A nanobody on the helices of a tetratricopeptide repeat protein

The surface this nanobody covers is a stretch of helices and connecting loops on a tetratricopeptide repeat protein from Aeromonas. Aromatic and aliphatic side chains make up much of it, alongside histidines and asparagines that offer hydrogen bonds. Every structure and outcome here is computed, and none comes from an experiment.

Target sequence: MTYGEYTGDDAAHDMIEKEKFMKQKYQEAVSYEFGIGVDADFLKAIEIYEIAALRGHPQSNLKLGILYFHGHGVTQNINKAIKYFWKAGERGCALSYFTLGWIYDEGVLIPKDDDKAEYCYKKSAEKGNGNAQYNLSQLCLKISEKKAKKSYEKNQ

Starting nanobody: QVQLVESGGGLVQAGGSLRLSCVVSGSSLYFNDIGWYRQAPGKQRELVAAINYRGSTNYVDSVKGRFTISKDNAKKTVYLQMNSLKPEDTADYFCNLRDVLDPLIDVWGQGTQVTVSS

Co-folded model of the target and the binder:
Amino acid sequence: MTYGEYTGDDAAHDMIEKEKFMKQKYQEAVSYEFGIGVDADFLKAIEIYEIAALRGHPQSNLKLGILYFHGHGVTQNINKAIKYFWKAGERGCALSYFTLGWIYDEGVLIPKDDDKAEYCYKKSAEKGNGNAQYNLSQLCLKISEKKAKKSYEKNQ
Amino acid sequence: QVQLVESGGGLVQAGGSLRLSCVVSGSSLYFNDIGWYRQAPGKQRELVAAINYRGSTNYVDSVKGRFTISKDNAKKTVYLQMNSLKPEDTADYFCNLRDVLDPLIDVWGQGTQVTVSS
Repeated sequence: MTYGEYTGDDAAHDMIEKEKFMKQKYQEAVSYEFGIGVDADFLKAIEIYEIAALRGHPQSNLKLGILYFHGHGVTQNINKAIKYFWKAGERGCALSYFTLGWIYDEGVLIPKDDDKAEYCYKKSAEKGNGNAQYNLSQLCLKISEKKAKKSYEKNQ
Repeated sequence: QVQLVESGGGLVQAGGSLRLSCVVSGSSLYFNDIGWYRQAPGKQRELVAAINYRGSTNYVDSVKGRFTISKDNAKKTVYLQMNSLKPEDTADYFCNLRDVLDPLIDVWGQGTQVTVSS
């Protein structure tokens, strides 16, 4: 750190240090989640994941979503899981959008929502997720079949 | 701590049936790939049956038509129904759970022994 003017090199260094901090917290949280070199402690893992997630770390938001989705060491909470998955998706996590798409498509612990499922699958597929592209295609076929059935029933 | 506990193994006569259970604790069964594997003495562990997160099943050729994998999301239990058992089915049977969301979650049970006498 130099006295005087804060420069572009200082900003780049600060960004690198912020990324290092988030990565270190992420790895520390993984260690507590799985008991790597420490006794496993899911509550502590969550606390540490939240430090990085609050700062925008996508993988930490994804992990928190997973923990609440399954109830790993915490009470299952689909609404929290969805919030964390959205945060991770907005930060570029294709897997989180794929997961959201599947949750809305299947109606896992919430009512089905074809519009949100389609949106999330599209966002994930745009980032190269092949499973999302496959599920999007299947969802679009289901939607087309529903429209065709409604047209038939209306004409009866 | 996701844990898998198998049960239902034992000694059975050739032609008989057994139903194996794998009870999962510490996780839901949603969005998981789950499989039954077996290992005979002196042999490598081999896949027997799998059910993926979409519900599609796959079987090794030697058990097709005799074994059925299924799951119950509410009971967090995966089953292997084994019919028309043969002595070559004798092995330790293990269940495996892989999280589609997190590849670090790849968990095995301790196994249950199946012995088929001729």

Numbering is sequential along each chain, with no antibody scheme applied. At the start, the binder's CDR1 loop lies against target Phe69, His70 and Trp102, CDR2 reaches from target Phe98 to Asn135, and CDR3 covers target Ile66 and Leu95. Each mutant is made from, and compared with, the best design so far, called the incumbent.

Would p.Asn32Met, in CDR1, make a stronger or a weaker candidate for binding?

Result: Stronger, by prediction, and the mutant becomes the incumbent. Asparagine only grazes target His70, whereas the longer, nonpolar methionine rests against its ring. That packing may outweigh the loss of binder Ser27's hydrogen bond to the same histidine.

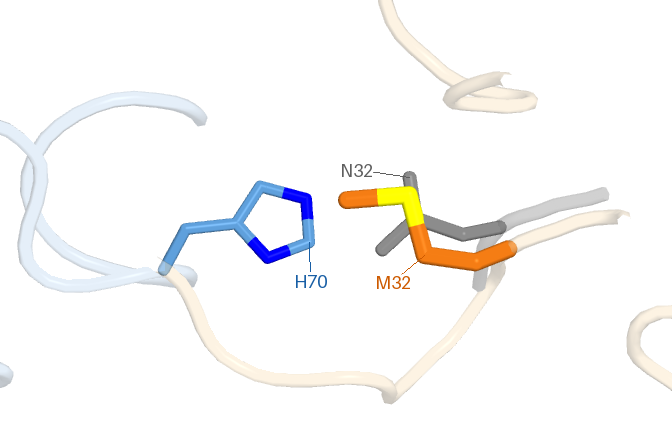
The site of p.Asn32Met, with the old side chain in gray, the new one in orange and target His70 in blue. Here and below, any dashes link polar atoms that lie close in one sampled model; the discussion ignores those that don't recur across predictions.

True or false: p.Ser27Glu, in CDR1, strengthens predicted binding.

Result: False; predicted binding gets far weaker, so serine stays. It hydrogen-bonds to target His72, while the glutamate mutant cannot be placed reliably on the target. A longer, charged side chain may not fit here.

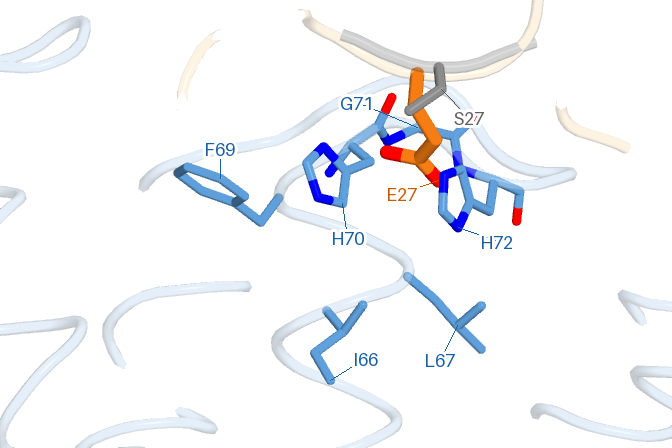
The p.Ser27Glu mutant laid onto the earlier pose, near target Phe69, His70 and His72.

Is p.Asp102Ile, in CDR3, a gain or a loss for binding?

Result: Seemingly a wash in the prediction, and the incumbent stands. Aspartate forms a salt bridge with target Lys63 but sits near the like charge of target Glu33. Isoleucine trades both for nonpolar contact with target Ile66. Elsewhere, binder Ser27 regains its bond to target His70, while binder Val2 and Arg54 lose contacts. The exchanges plausibly cancel.

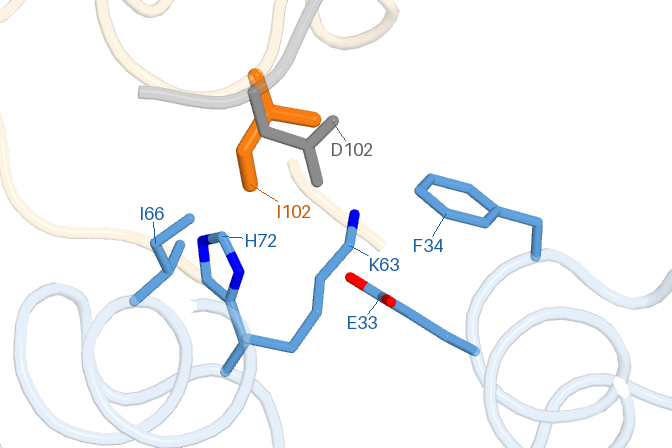
The site of p.Asp102Ile, with target Glu33, Lys63 and Ile66.

Does the CDR2 mutant p.Arg54Leu hold onto the target as well as before?

Result: No, it is predicted to hold on less well and is dropped. Arginine lies against target Tyr134 and hydrogen-bonds to Asn135. Leucine, probably too short and lacking a polar tip, does neither and merely brushes target Trp102. Binder Phe31 also comes away from target Phe69.

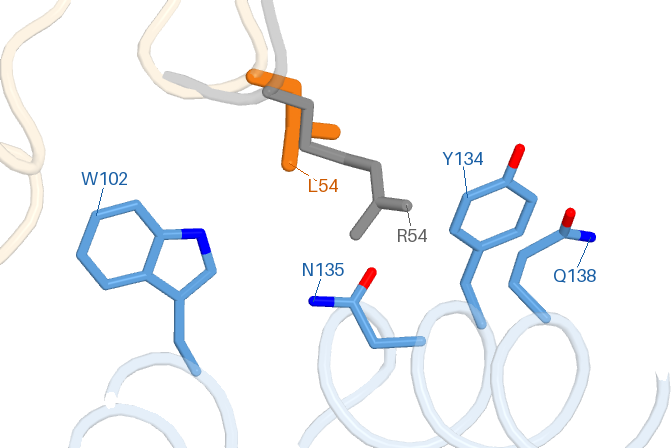
The site of p.Arg54Leu, with target Trp102, Tyr134 and Asn135.

In which direction does p.Ile105Lys, in CDR3, push binding?

Result: Upward in the model, giving a new incumbent. Isoleucine hardly reaches target His72 and lysine has no lasting partner, so direct contacts do not explain the gain. The loops may settle differently: binder Ser27 and Asp99 gain contacts with target His70, and binder Val100 meets target Phe98. Binder Asp102 no longer sits near target Glu33, though binder Val2 and Met32 lose their packing.

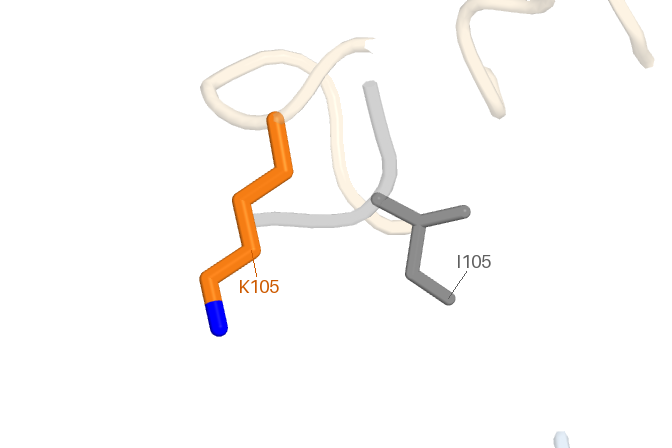
The site of p.Ile105Lys, with the old binder laid onto the new pose and no target residue close enough to draw.

What does p.Tyr30Ser, in CDR1, do to affinity?

Result: It sharply lowers predicted affinity, and tyrosine is kept. The ring spreads across target Phe69, Trp102, Val108 and Leu109. With serine no trustworthy pose emerges, presumably because a small polar group cannot cover this hydrophobic patch.

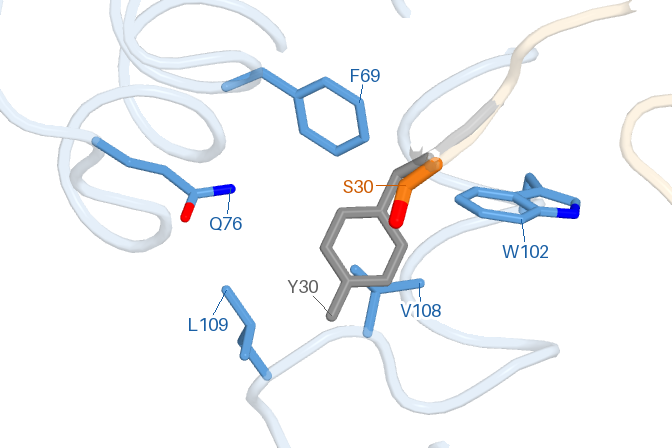
The site of p.Tyr30Ser, with target Phe69, Trp102, Val108 and Leu109.

Would p.Ser27Leu, in CDR1, make a stronger or a weaker candidate?

Result: Far weaker, the model suggests, leaving the incumbent in place. Serine now hydrogen-bonds to both target His70 and His72. Leucine adds bulk and removes the hydroxyl, and either could explain why its binding position is left uncertain.

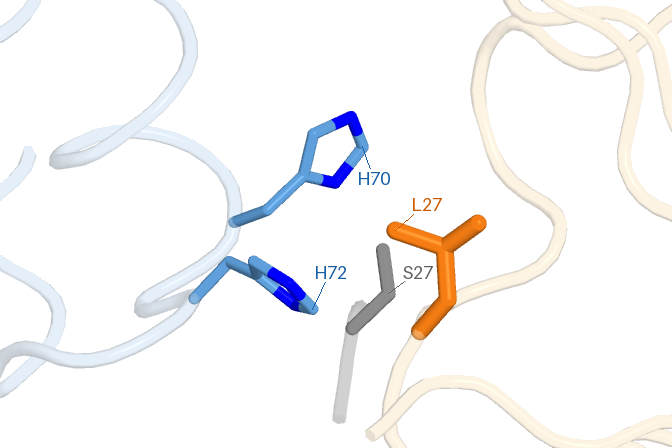
The site of p.Ser27Leu, with target His70 and His72.

True or false: p.Ser28Gln, in CDR1, strengthens predicted binding.

Result: False; computed binding falls steeply, and the mutation is discarded. Serine holds target His70 through a backbone-to-backbone hydrogen bond and further hydrogen bonding. The mutant has no dependable pose, which suggests that such a close approach leaves little room for glutamine.

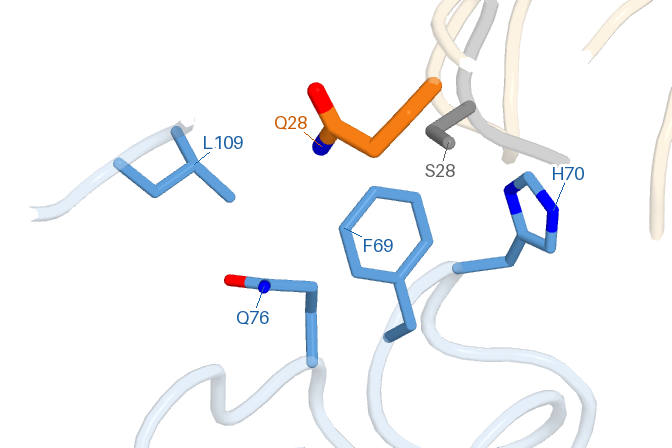
The site of p.Ser28Gln, with target Phe69, His70 and Gln76.

Is p.Phe31Leu, in CDR1, a gain or a loss?

Result: A predicted gain, and it is carried forward. Phenylalanine touches target Phe69, Phe98, Thr99 and Trp102, and leucine keeps the aromatic partners while giving up Thr99. Binder Tyr53 now packs and hydrogen-bonds with target Asn131, although binder Arg54 loses its bond to target Asn135. A smaller hydrophobe may let the neighbouring CDR2 seat better.

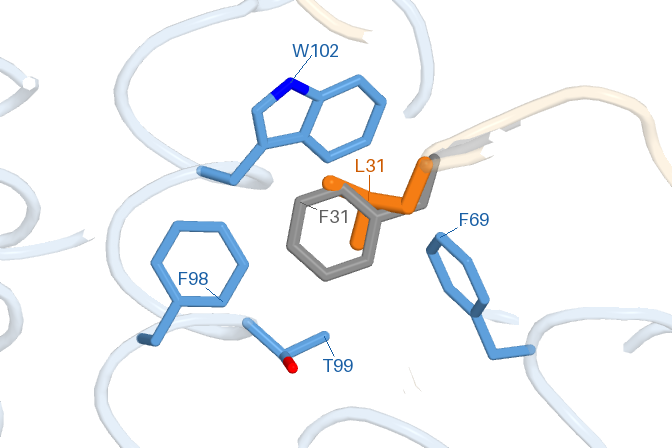
The site of p.Phe31Leu, with target Phe69, Phe98, Thr99 and Trp102.

Does the CDR1 mutant p.Tyr30Val hold on as well as the incumbent?

Result: No, its modelled grip is weaker, so tyrosine remains. Valine still meets target Phe69 and Trp102 but misses Val108 and Leu109, probably for lack of reach. At target His70, binder Met32 regains its packing and binder Ser27 loses its hydrogen bond.

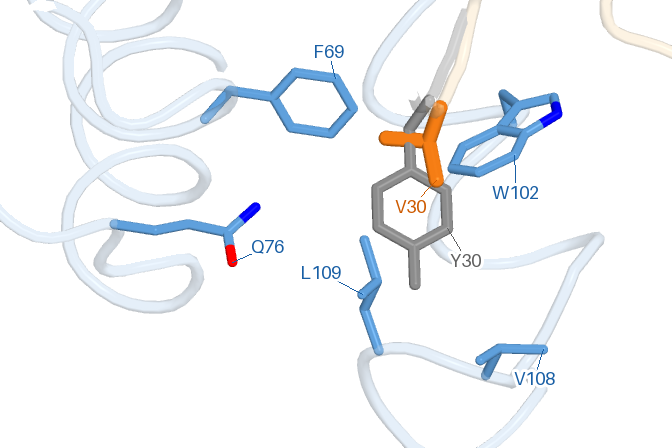
The site of p.Tyr30Val, with target Phe69, Trp102, Val108 and Leu109.

In which direction does p.Leu31Gln, in CDR1, push binding?

Result: Downward, by prediction, and leucine stays. Glutamine keeps target Phe69 and Trp102 and hydrogen-bonds to Thr99, but lets go of Phe98. Binder Tyr53 also loses target Asn131. The new bond probably fails to repay the cost of taking an amide out of water and placing it among aromatic rings.

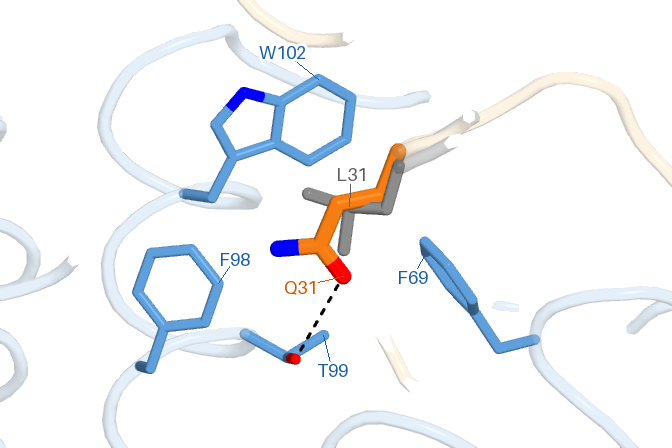
The site of p.Leu31Gln, with target Phe69, Phe98, Thr99 and Trp102.

What does p.Leu101Tyr, in CDR3, do to affinity?

Result: It greatly lowers computed affinity and is not kept. Leucine nestles among target Ile66, Phe69, Leu95 and Thr99. Tyrosine adds a hydrogen bond to Thr99 but loses Phe69, and binder Asp99 parts from target His70. The larger ring may push the loop out of place.

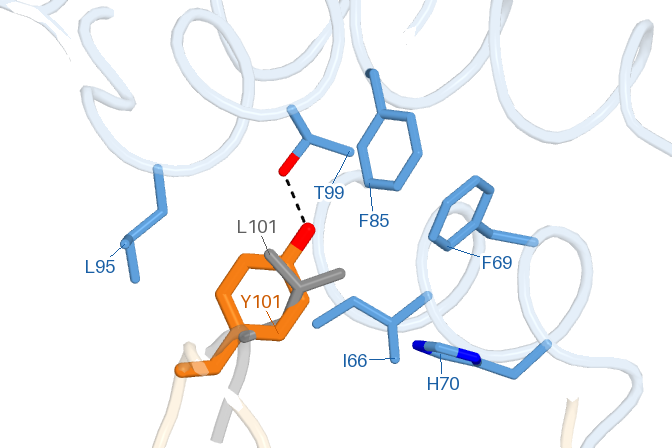
The site of p.Leu101Tyr, with target Ile66, Phe69, Leu95 and Thr99.

Would p.Tyr53Asp, in CDR2, make a stronger or a weaker candidate?

Result: Much weaker in the prediction, so the incumbent holds. Tyrosine lies against target Phe98, Trp102 and Asn131 and hydrogen-bonds to Asn131 and Asn135. Aspartate only skims Trp102. Binder Arg54 picks up bonds to both asparagines, which suggests that the missing ring is the main cost.

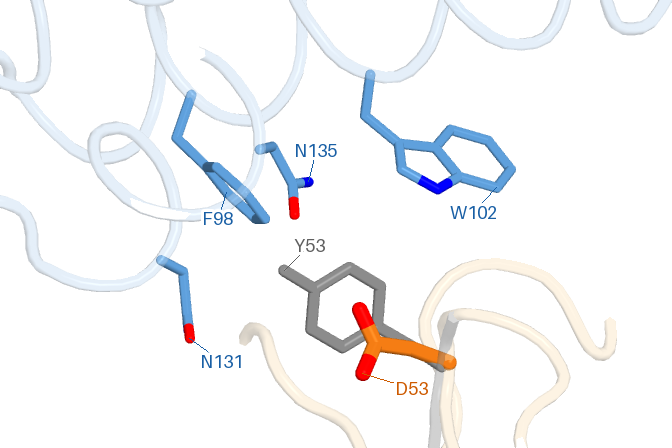
The site of p.Tyr53Asp, with target Phe98, Trp102, Asn131 and Asn135.

True or false: p.Ser27Arg, in CDR1, strengthens predicted binding.

Result: False; modelled binding is far weaker, and serine is retained. Arginine leans on target His70 in place of serine's hydrogen bonds. The backbone of binder Gly26 bonds to target His72, but target His70 loses its backbone pairing with binder Ser28 and its contacts with binder Asp99. The bulk appears to disrupt the surrounding network.

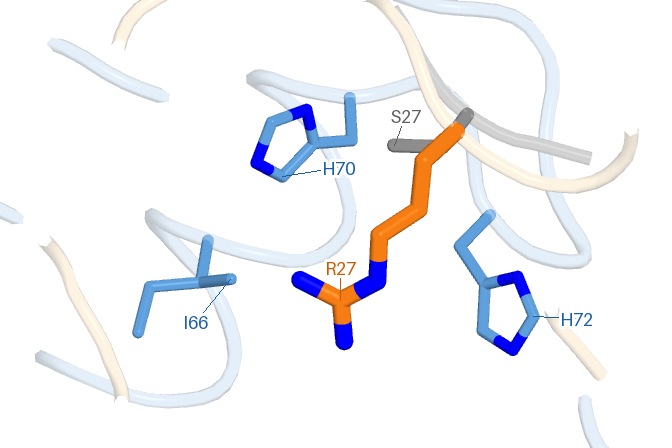
The site of p.Ser27Arg, with target Ile66, His70 and His72.

Is p.Ser28Asp, in CDR1, a gain or a loss?

Result: A large predicted loss, and it is set aside. Aspartate rests on target His70 and hydrogen-bonds to it and to target Gln76. However, the backbone pairing disappears, as does binder Ser27's bond to that histidine. The loop's geometry seems to matter more than added contacts.

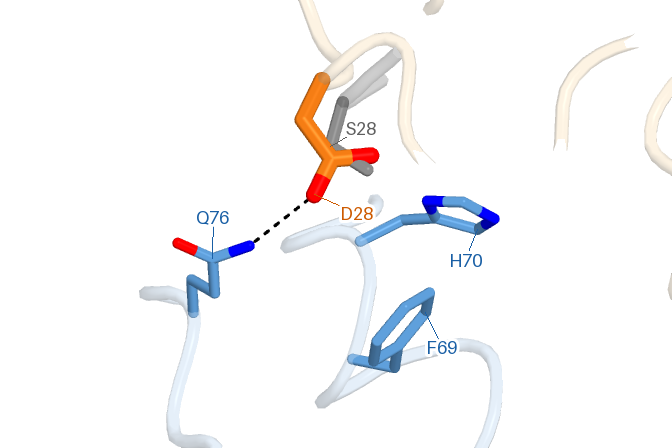
The site of p.Ser28Asp, with target Phe69, His70 and Gln76.

Does the CDR2 mutant p.Arg54Ser hold on as well as before?

Result: No, it is expected to hold far less well, so arginine stays. In this incumbent arginine lies along target Tyr134, whereas serine finds no stable partner. Binder Tyr53 also loses its bond to target Asn131, hinting that arginine helps to position its neighbour.

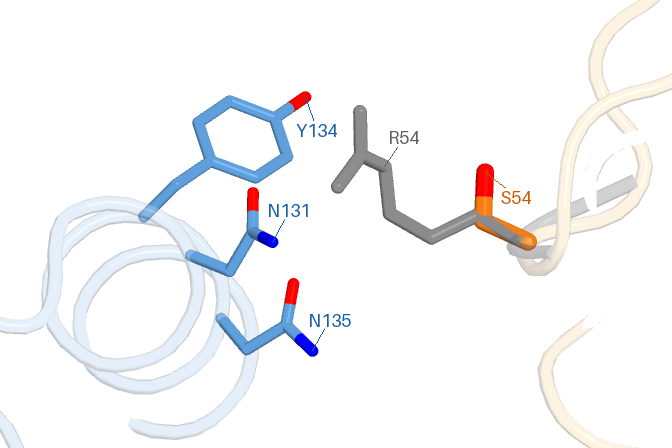
The site of p.Arg54Ser, with target Asn131, Tyr134 and Asn135.

In which direction does p.Tyr30Thr, in CDR1, push binding?

Result: Steeply downward in the model, and the incumbent is unchanged. The binder shifts, and tyrosine's broad packing gives way to glancing contact with target Phe69 and His70. Threonine is about the size of valine, so its hydroxyl may be an added liability on this hydrophobic patch.

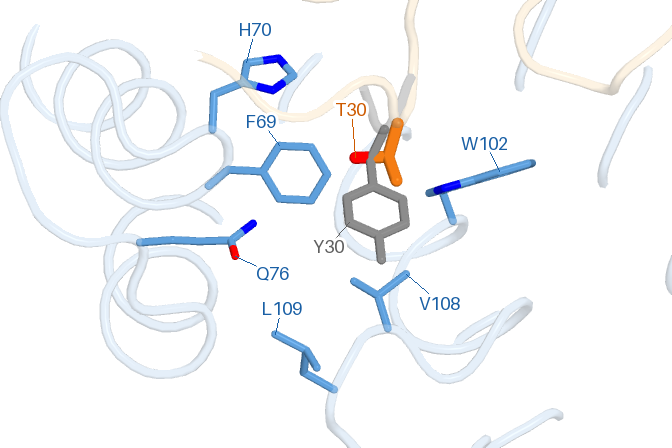
The site of p.Tyr30Thr, with target Phe69, His70, Trp102 and Val108.

What does p.Arg54Phe, in CDR2, do to affinity?

Result: It lowers predicted affinity severely and is not adopted. Arginine rests on target Tyr134, but the phenylalanine mutant yields no convincing pose from which to read contacts. A rigid ring apparently cannot replace a long, flexible, positively charged side chain here.

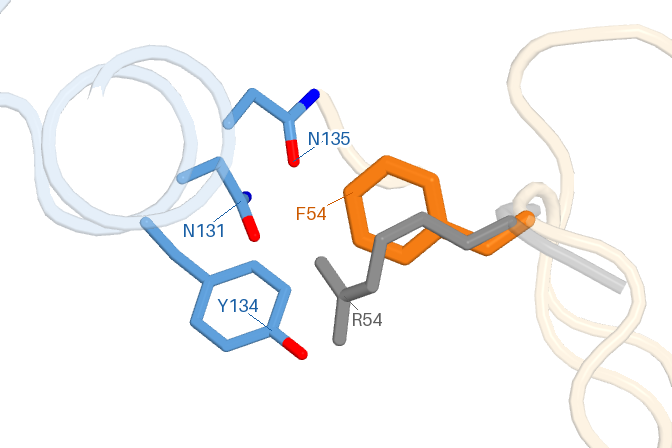
The p.Arg54Phe mutant laid onto the earlier pose, near target Asn131, Tyr134 and Asn135.

The best design overall carries p.Asn32Met, p.Ile105Lys and p.Phe31Leu. It is predicted to bind far better than the starting nanobody, and its interface is modelled with confidence.

Final nanobody: QVQLVESGGGLVQAGGSLRLSCVVSGSSLYLMDIGWYRQAPGKQRELVAAINYRGSTNYVDSVKGRFTISKDNAKKTVYLQMNSLKPEDTADYFCNLRDVLDPLKDVWGQGTQVTVSS

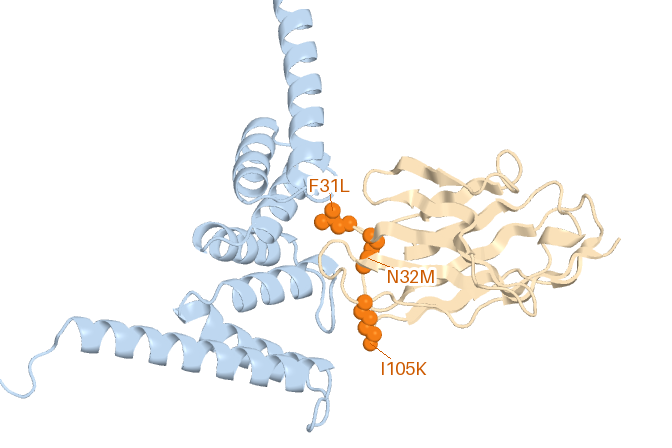
The whole final complex, with the target in pale blue, the binder in pale orange and the side chains that differ from the start as orange spheres.

Around target His70 and His72, the predictions favor serine at binder positions 27 and 28, with the backbone pairing of Ser28 intact and binder Asp99 in support. On the hydrophobic face around target Phe69, Phe98 and Trp102, they favor broad tyrosine rings at binder positions 30 and 53 and leucines at 31 and 101. Beside target Tyr134, binder Arg54 outperforms every replacement tried. Binder Met32 and Lys105 are also favored, although neither has a steady target contact in the final model.

The predictions argue against enlarging the serines, shrinking the tyrosines, replacing the arginine, or exchanging the leucines for aromatic or polar side chains. They also caution against trading a well-fitting nonpolar contact, or the backbone pairing, for a new side-chain hydrogen bond.